# Fitting a helical minibinder to a snail phospholipase A2 domain

A largely nonpolar protein surface poses a problem of shape. Burying hydrocarbon away from water is favorable, but the side chains must fit together without crowding or leaving cavities, and any polar group buried with them needs a partner. The site studied here, on a phospholipase A2 domain-containing protein from Biomphalaria glabrata, was such a surface: mostly hydrophobic helices, bordered by loops.

Target sequence: MTPLYFIISMLYINNVTATSKDTISKSMSDILGSLQNLVGTVKDYIGDEQGCVFQCPKGLKPYENKSHVKSSNGCGSFGFKLESHIRIKEMTKCCDEHDYCYDTCNKSKEKCDGKFKKCLADICKNIKGHLSKEAYEGCHHGVDMIYAATVALGCKPYRDAQAKACICLKRHSDL

Starting binder, 73 residues: SILMAILFQLFASFLNADDPGAKPLKLSLVDQALDAIDNIDDDDDDYYNSPAFKRFKKKFKKKLKKLKKFIKQ

A model of the two together, with the target as the first chain:
């Protein structure tokens, strides 16, 4: 376990025991407006960096590395305790599918991230009947925030996974 | 990353809004996100020093500060 994961775990343990001083003073609908602005801004700047793709060295093309064993790590730095465990299994499934997508040769990052967003949004849809209108809208804005951060931060992890999942060759017959 | 873990905690708060034992959304969670983005580990320093990441960091922090102010009102 890296020092980063240990620090994350300690922060979440302490946060769970925090005092009521941290209670929200605003309605969820007011929070939703702020979340939408946050997500929109991230997309605007990621758009300037469009085209996060994996490319082989000049003259070579990427083909599936059949010796590669796909792996997943759930939601990565998944450091919070199971006290908020409702729907954690569904979140972990979405993260595992996203990891496998990055780890599949010739899958585009854009499509992997889009599927991830949809997977998380489907969790919100599946529990809609148990949520107030405001909580349901907040759920979707939480998905948008995670999606924006995934787009912004995921280029290096994506290219690293593709580099393991692919083998670079001049042509398929050279396999 | 620490930032992704905090964003998932925020998301979980919305998923558990109807749970009698669920904790309310905490203002400190936004403060933790602000701290996390400032302290992203730069052991892979070329990525975290790129112009694209620096622009993302600046704008993301600005929006988190705006969210914090909005929650406190």
């Amino acid at each position: 376990m890296t020092p980063l994961y240990f620090i994350i775990s300690m922060l979440y343990i302490n946060n769970v025991t925090a005092t009521s001083k941290d209670t929200i003073s605003k309605s969820m609908s007011d929070i939703l407006g702020s979340l939408q602005n946050l997500v929109g801004t991230v997309k605007d700047y990621i758009g300037d960096e469009q085209g996060c793709v994996f490319q082989c060295p000049k003259g070579l093309k990427p083909y599936e590395n059949k010796s590669h064993v796909k792996s997943s790590n759930g939601c990565g730095s998944f450091g919070f305790k199971l006290e908020s465990h409702i729907r954690i299994k569904e979140m972990t499934k979405c993260c595992d599918e996203h990891d496998y997508c990055y780890d599949t040769c010739n899958k585009s990052k854009e499509k992997c991230d889009g599927k991830f967003k949809k997977c998380l949004a489907d969790i919100c849809k599946n529990i809609k009947g148990h949520l107030s209108k405001e909580a349901y809208e907040g759920c979707h804005h939480g998905v948008d925030m995670i999606y924006a951060a995934t787009v912004a931060l995921g280029c290096k992890p994506y290219r690293d996974a593709q580099a393991k999942a692919c083998i670079c060759l001049k042509r398929h017959s050279d396999l | 990353s620490i930032l992704m873990a905090i964003l998932f905690q925020l998301f979980a708060s919305f998923l558990n809004a109807d749970d009698p034992g669920a904790k309310p959304l905490k203002l400190s969670l936004v403060d933790q996100a602000l701290d996390a983005i400032d302290n992203i580990d730069d052991d892979d320093d070329d990525y975290y020093n790129s112009p694209a990441f620096k622009r993302f960091k600046k704008k993301f922090k600005k929006k988190l500060k705006k969210l914090k102010k909005f929650i406190k009102q």

All structures and binding outcomes below came from computation, and none was measured.

In the starting model, the binder's first helix laid F8, F11, F14 and L15 across a patch that included target M91, F116, C139 and I146. Its third helix ran past target L38, V42 and A152. Each trial made one or two substitutions in the best design so far and was compared with that design.

## The two contact helices and the loops around them

Trial 1 combined F14N in the first helix with F60M in the third, and the predicted effect was negative. Binder F14 had rested on target M28, G138 and C139, and binder F60 on target L38. The variant could not be placed reliably, so its contacts were unknown. Giving up two aromatic rings, one for a polar amide, plausibly cost nonpolar packing. The starting design was kept.

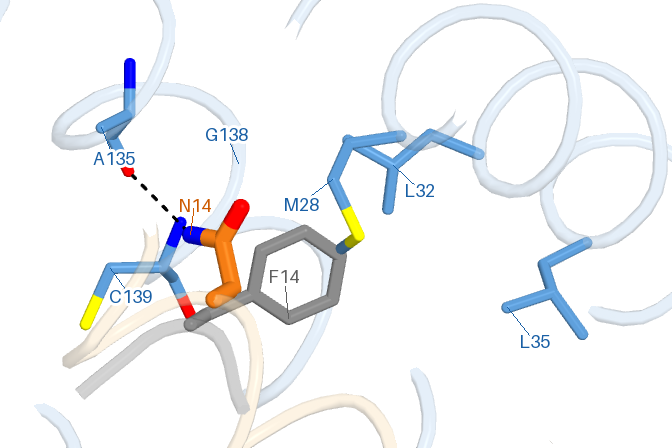
F14N near target M28, G138 and C139, with the old side chain in gray, the new one in orange and target residues in blue. These views use one predicted model apiece and draw its polar contacts as dashes; the text counts only contacts that most of the models share.

Trial 2 introduced S1D at the N-terminus and D46P in the loop before the third helix, and was predicted to bind more tightly. Binder residue 1 only grazed the target, and residue 46 had no lasting contact before or after. The binder shifted, with its K59 gaining a hydrogen bond to target T41. Aspartate can stabilize the start of a helix and proline can stiffen a loop, but the contacts established neither explanation. Both substitutions were carried forward.

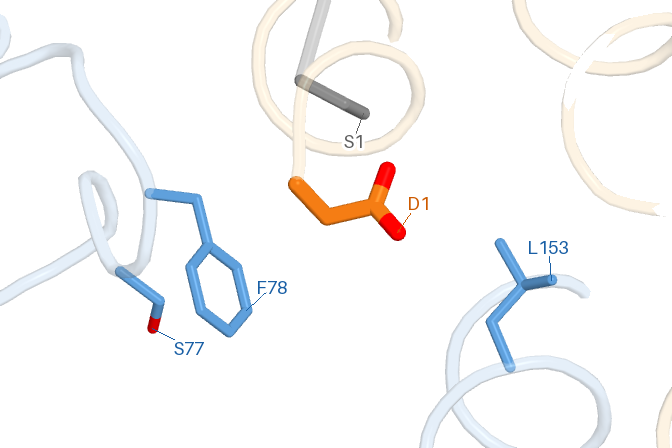
S1D beside target S77, F78 and L153.

In trial 3, D19W and K63I together were expected to hurt. The loop tryptophan packed on target I86 and R87, where aspartate had only brushed the target elsewhere. Binder I63 extended the lysine's contact with target S34 to L35 and L38. However, the binder moved, losing its F11 contact with target C139 and its K59 hydrogen bond. The added hydrophobic contacts apparently did not repay that rearrangement, and the pair was dropped.

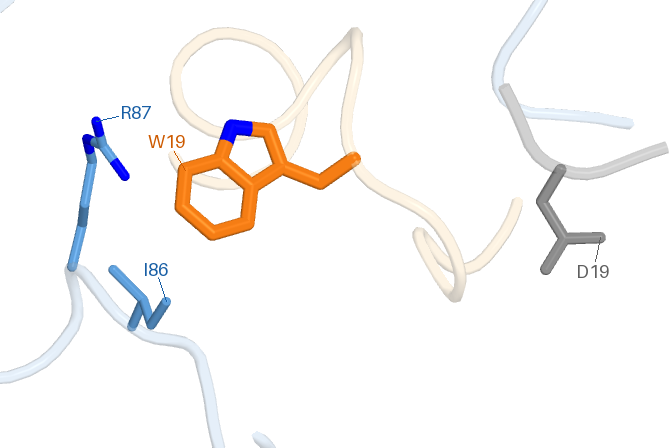
D19W against target I86 and R87, with the old binder laid onto the new pose.

Trial 4 made the single loop substitution Y48Q, which was predicted to impair binding. The tyrosine had packed on target L153 and K156 and hydrogen-bonded to their backbones, whereas glutamine scarcely reached L153. Glutamine can form hydrogen bonds too, but it lacks the broad, rigid ring that probably held this group in place. Tyrosine stayed.

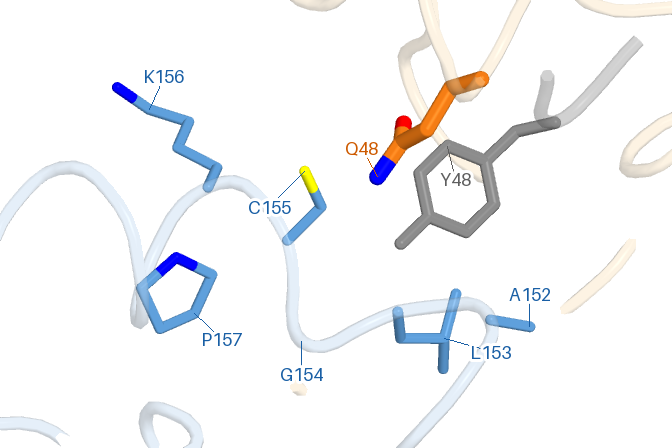
Y48Q beside target A152, L153, C155 and K156.

Trial 5 placed Q9R in the first helix, and the predicted effect was positive. Neither side chain held a steady contact with the target in this comparison. The pose changed, bringing binder F11 onto target L120 and binder F70 onto target E134, while binder L3 left target L153 and binder Y48 lost its hydrogen bond to target K156. The benefit may therefore have been indirect, through the seating of the helices. R9 joined D1 and P46 in the best design so far.

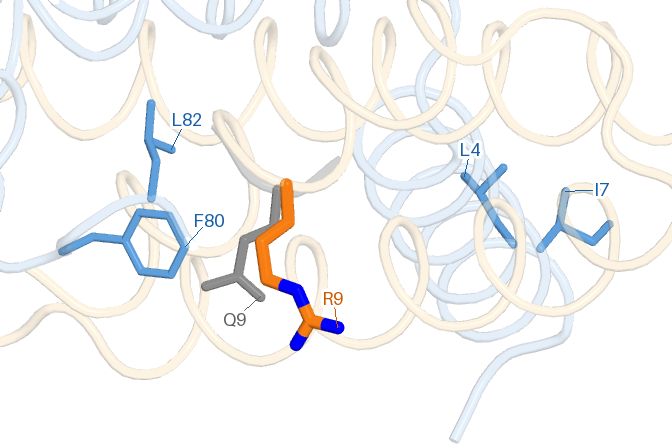
Q9R near target F80 and L82.

## Packing along the first and third helices

Trial 6, with A5F and K63Q, was predicted to bind much more weakly. Binder A5 had sat against target F80, while the larger phenylalanine met F78 instead. Binder residue 63 moved from target M145 to L38. Binder L7, F11 and L64 also lost their respective contacts with target I146, I123 and M145. A ring in alanine's place may have displaced the first helix, though the lysine's replacement could also have contributed. Neither was kept.

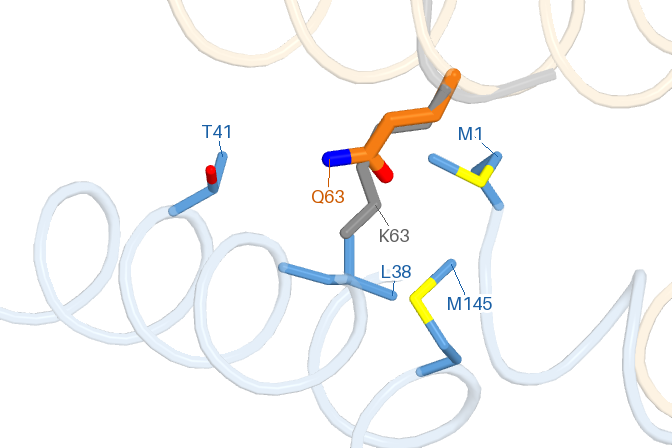
K63Q among target L38, T41 and M145, with the old binder laid onto the new pose.

For trial 7, M4I and D18S, the predicted effect was strongly negative. Binder M4 had spanned target F78 and A149; isoleucine kept A149 but traded F78 for L153. The loop serine only skimmed target L131, and the aspartate had held no steady contact. Binder F11 pulled away from target L120 and I123. A branched side chain may have fitted less well than flexible methionine, although M4I was not tested alone. The pair was discarded.

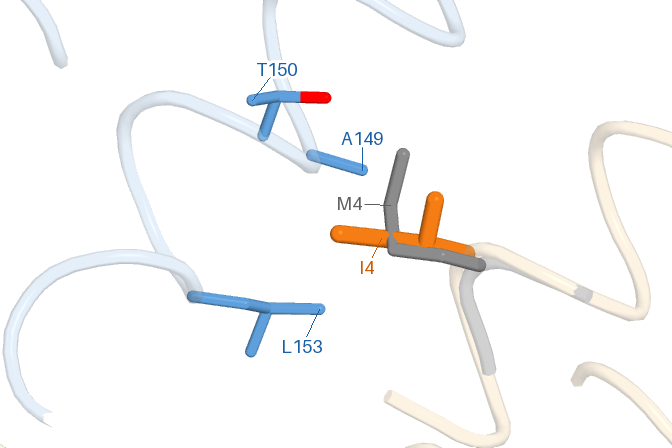
M4I beside target A149, T150 and L153, with the old binder laid onto the new pose.

Trial 8 changed the third helix with L64F and L67G, which were expected to hurt considerably. Binder F64 still packed on target M145, but glycine gave up the contact that binder L67 had made with target H141. Glycine also tends to destabilize helices. The shifted pose gained a salt bridge from binder D18 to target R87, which apparently could not offset the lost packing, including that of binder F11 and L15. Both leucines remained.

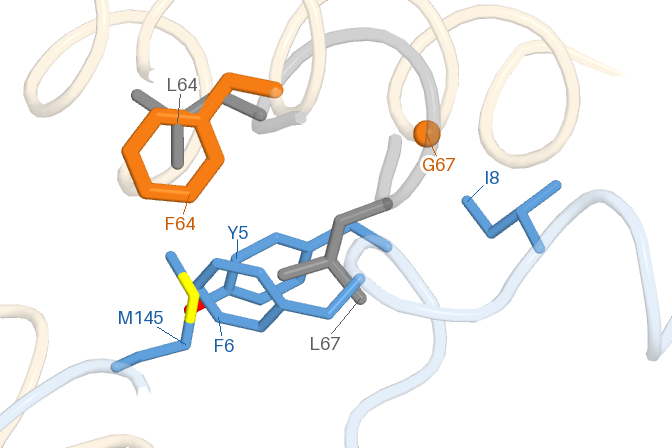
L64F and L67G with target Y5, F6, I8 and M145, with the old binder laid onto the new pose.

In trial 9, D1H with F14Y was predicted to impair binding severely. Histidine lost the backbone-to-backbone hydrogen bond that binder D1 had by then formed with target F78. Binder F14 had packed on target G138 and C139, which tyrosine touched only lightly. Glycine leaves a flat spot on a helix where a ring can lie close, and the added hydroxyl may have disturbed that fit. Neither substitution was retained.

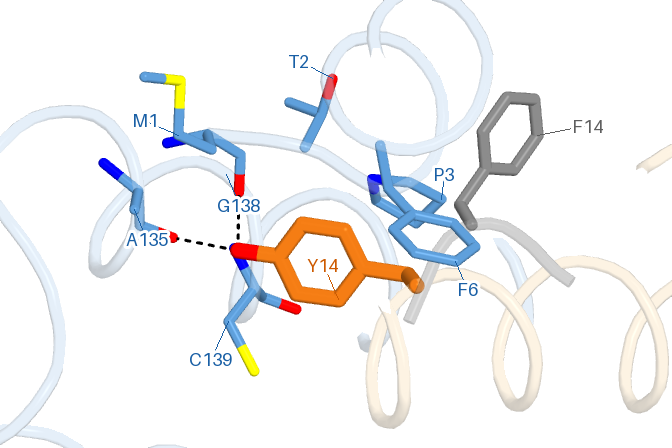
F14Y near target A135, G138 and C139, with the old binder laid onto the new pose.

Trial 10 paired F14I with D18E and was predicted to bind far more weakly. The isoleucine lay on target M28 and L32 instead of G138 and C139, and neighboring binder L15 lost target I127 and C139. The glutamate merely brushed target H130. Hydrophobicity alone seemed insufficient at position 14, though the loop substitution might have shared the blame. The best design so far stood.

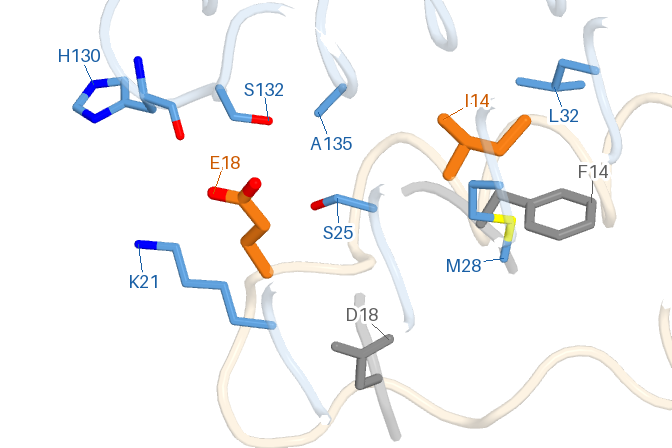
F14I and D18E near target M28, L32 and H130, with the old binder laid onto the new pose.

## The N-terminus and the supporting second helix

Trial 11 brought in D1I and R9M, with a strongly negative predicted effect. Binder D1 had made its backbone hydrogen bond to target F78, while binder R9 had no steady partner. No trustworthy pose emerged for the variant, so contacts could not explain the result. Both substitutions exchanged a charge for a nonpolar group at the edge of the interface, and both were rejected.

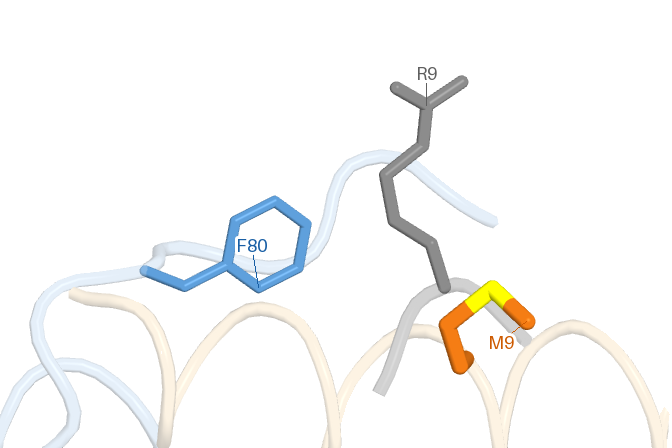
R9M near target F80, with the variant laid onto the earlier design's pose.

Trial 12, D1S with I40D, was expected to hurt. The backbone bond to target F78 disappeared, and second-helix residue 40 went from packing on target L153 to hardly meeting it. A carboxylate is a poor partner for leucine because it sheds water without gaining a polar bond. Binder F11 also lost target L120 and I123. Either substitution could have been responsible, and neither was carried forward.

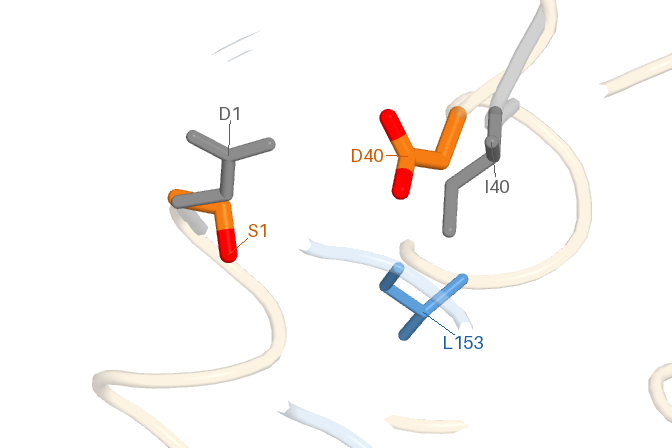
I40D beside target L153, with the old binder laid onto the new pose.

Trial 13 made F60L alone and was predicted to bind more weakly. The phenylalanine had covered target M145, A148 and A149, whereas leucine packed on target L38. Small alanines leave room for a broad ring, which leucine probably could not fill. The effect reached the binder's first helix, where F11 lost target L120 and I123 and F14 lost target C139. F60 was retained.

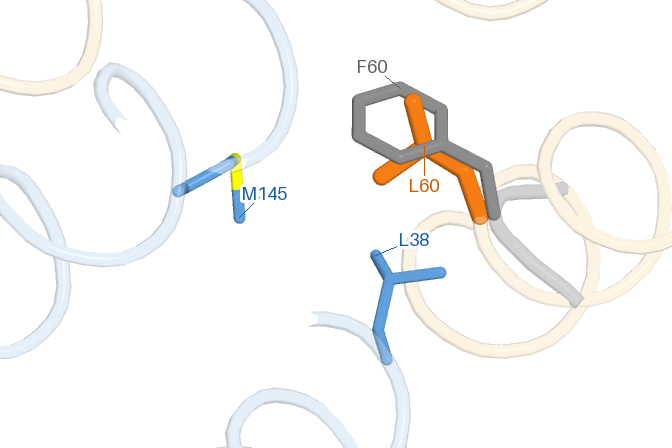
F60L with target L38 and M145, with the old binder laid onto the new pose.

In trial 14, D35E left predicted binding essentially unchanged. Neither acid at this second-helix position engaged the target steadily, although binder F70 lost its contact with target E134. Lengthening a side chain while keeping its charge seemed to matter little this far from the target. The design kept D35.

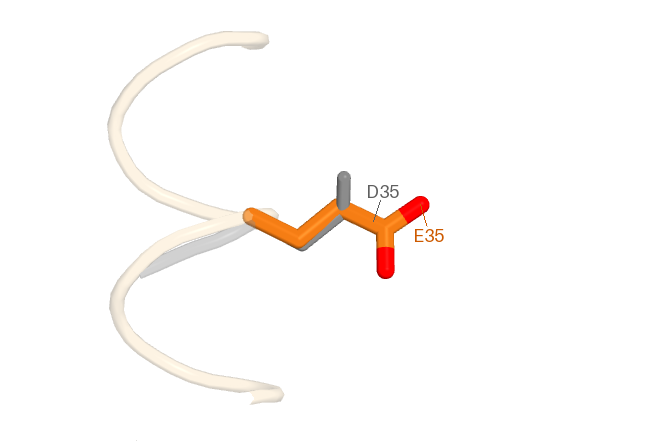
D35E, with the old binder laid onto the new pose and no target residue close enough to be drawn.

## The rim of the interface and the helix faces

Trial 15 combined D1A and F14I, and was predicted to impair binding greatly. Alanine lost the backbone bond to target F78, and isoleucine again left target G138 and C139, this time for L32. Every replacement of binder D1 that yielded a reliable pose had lost that bond. Since the bond used backbone atoms, aspartate may have helped by positioning the terminus, but it was never changed alone. The pair was set aside.

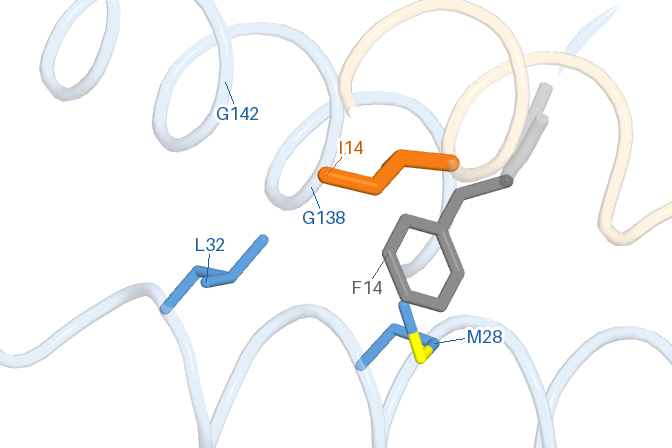
F14I among target M28, L32, G138 and G142, with the old binder laid onto the new pose.

Trial 16 made two loop substitutions, A17G and S50T, which were expected to help. Binder residue 17 went from grazing target H130 and L131 to grazing L131 and A135. Binder T50 lightly touched target V42, where serine had no steady contact, and binder Y47 gained packing on target Y45. Glycine's flexibility or threonine's extra methyl group may have let the loops settle, though these light contacts explained little. Both entered the best design so far.

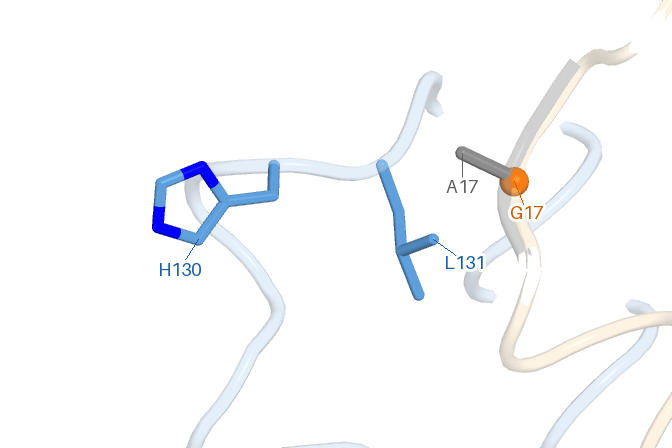
A17G beside target H130 and L131.

For trial 17, L34F with F60L, the predicted effect was heavily negative. Binder L34, in the second helix, had no steady target contact, while binder F60 had covered target M145, A148 and A149. The variant's pose was too uncertain to interpret. The predicted loss exceeded that seen earlier for F60L alone, so extra bulk at position 34 may have disturbed the binder's own packing. Neither was adopted.

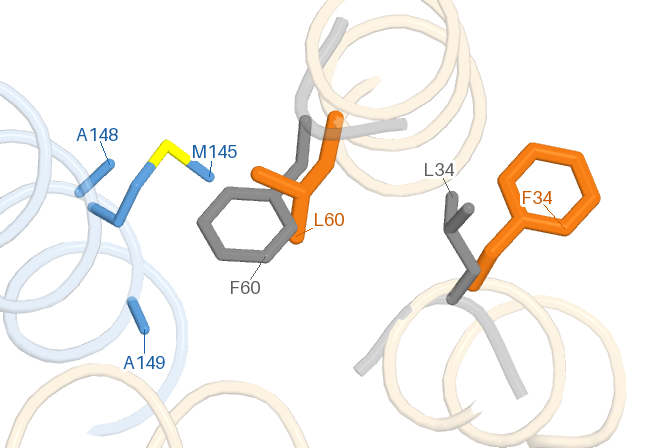
F60L and L34F with target M145, A148 and A149, with the variant laid onto the earlier design's pose.

Trial 18 joined I40L to F60L and was predicted to bind more weakly. Binder L40 lacked the isoleucine's contact with target L153, despite having the same atoms. Binder L60 kept target M145 but lost A148 and A149, and binder F11 slipped off target I123. The result again suggested that leucine covered too little at position 60, leaving the share of I40L unclear. Both were dropped.

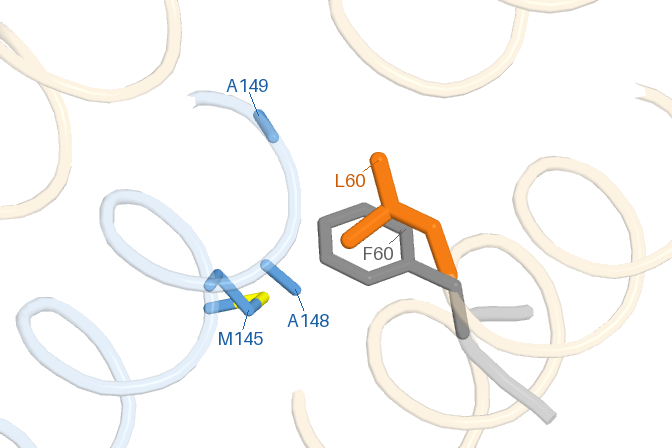
F60L against target M145, A148 and A149.

## What the site asks of a binder

The best design overall came from trial 16 and carried S1D, Q9R, A17G, D46P and S50T. It was predicted to bind far more tightly than the starting design, with a confidently modelled interface.

Final binder: DILMAILFRLFASFLNGDDPGAKPLKLSLVDQALDAIDNIDDDDDPYYNTPAFKRFKKKFKKKLKKLKKFIKQ

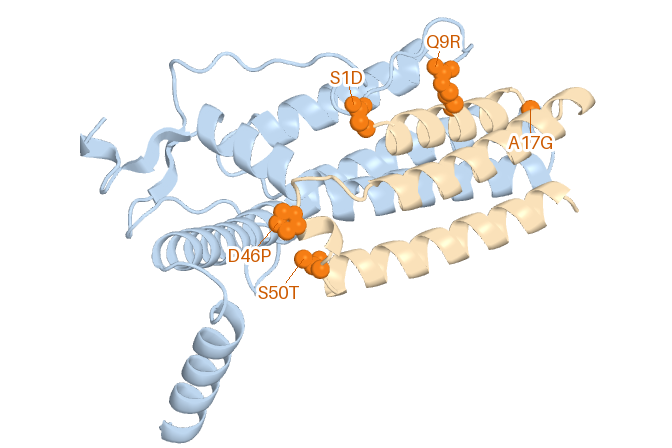
The whole final complex, with the target in pale blue, the binder in pale orange and the side chains that differ from the start as orange spheres.

The predictions favored a hydrophobic first helix anchored by aromatic rings. Binder F8 sat among target F78, F80, F116 and I146, and binder F11 among target M91, L120, I123 and I146. Neither was substituted, but many variants with weaker predicted binding loosened F11. Around them, the favored binder residues were a flexible M4, a small A5 and an unmodified F14 ring on target G138 and C139, although that evidence came from paired substitutions.

On the third helix, the models favored phenylalanine at binder position 60 over target M145, A148 and A149, with F56, L64, L67 and F70 extending the packing. Binder I40 covered target L153. In the loop, binder Y47 packed on target Y45 and hydrogen-bonded to the backbone of target A152, and tyrosine was preferred to glutamine at binder position 48 when tested.

The predicted gains all came from the periphery, where binder P46 and R9 eventually packed on target L38 and F80, respectively. Only Q9R earned its credit alone. Overall, the predictions favored refining the termini, loops and helix edges, while avoiding smaller or polar replacements for the anchoring rings, glycine in the third helix, and added bulk that moves the helices off their nonpolar seat.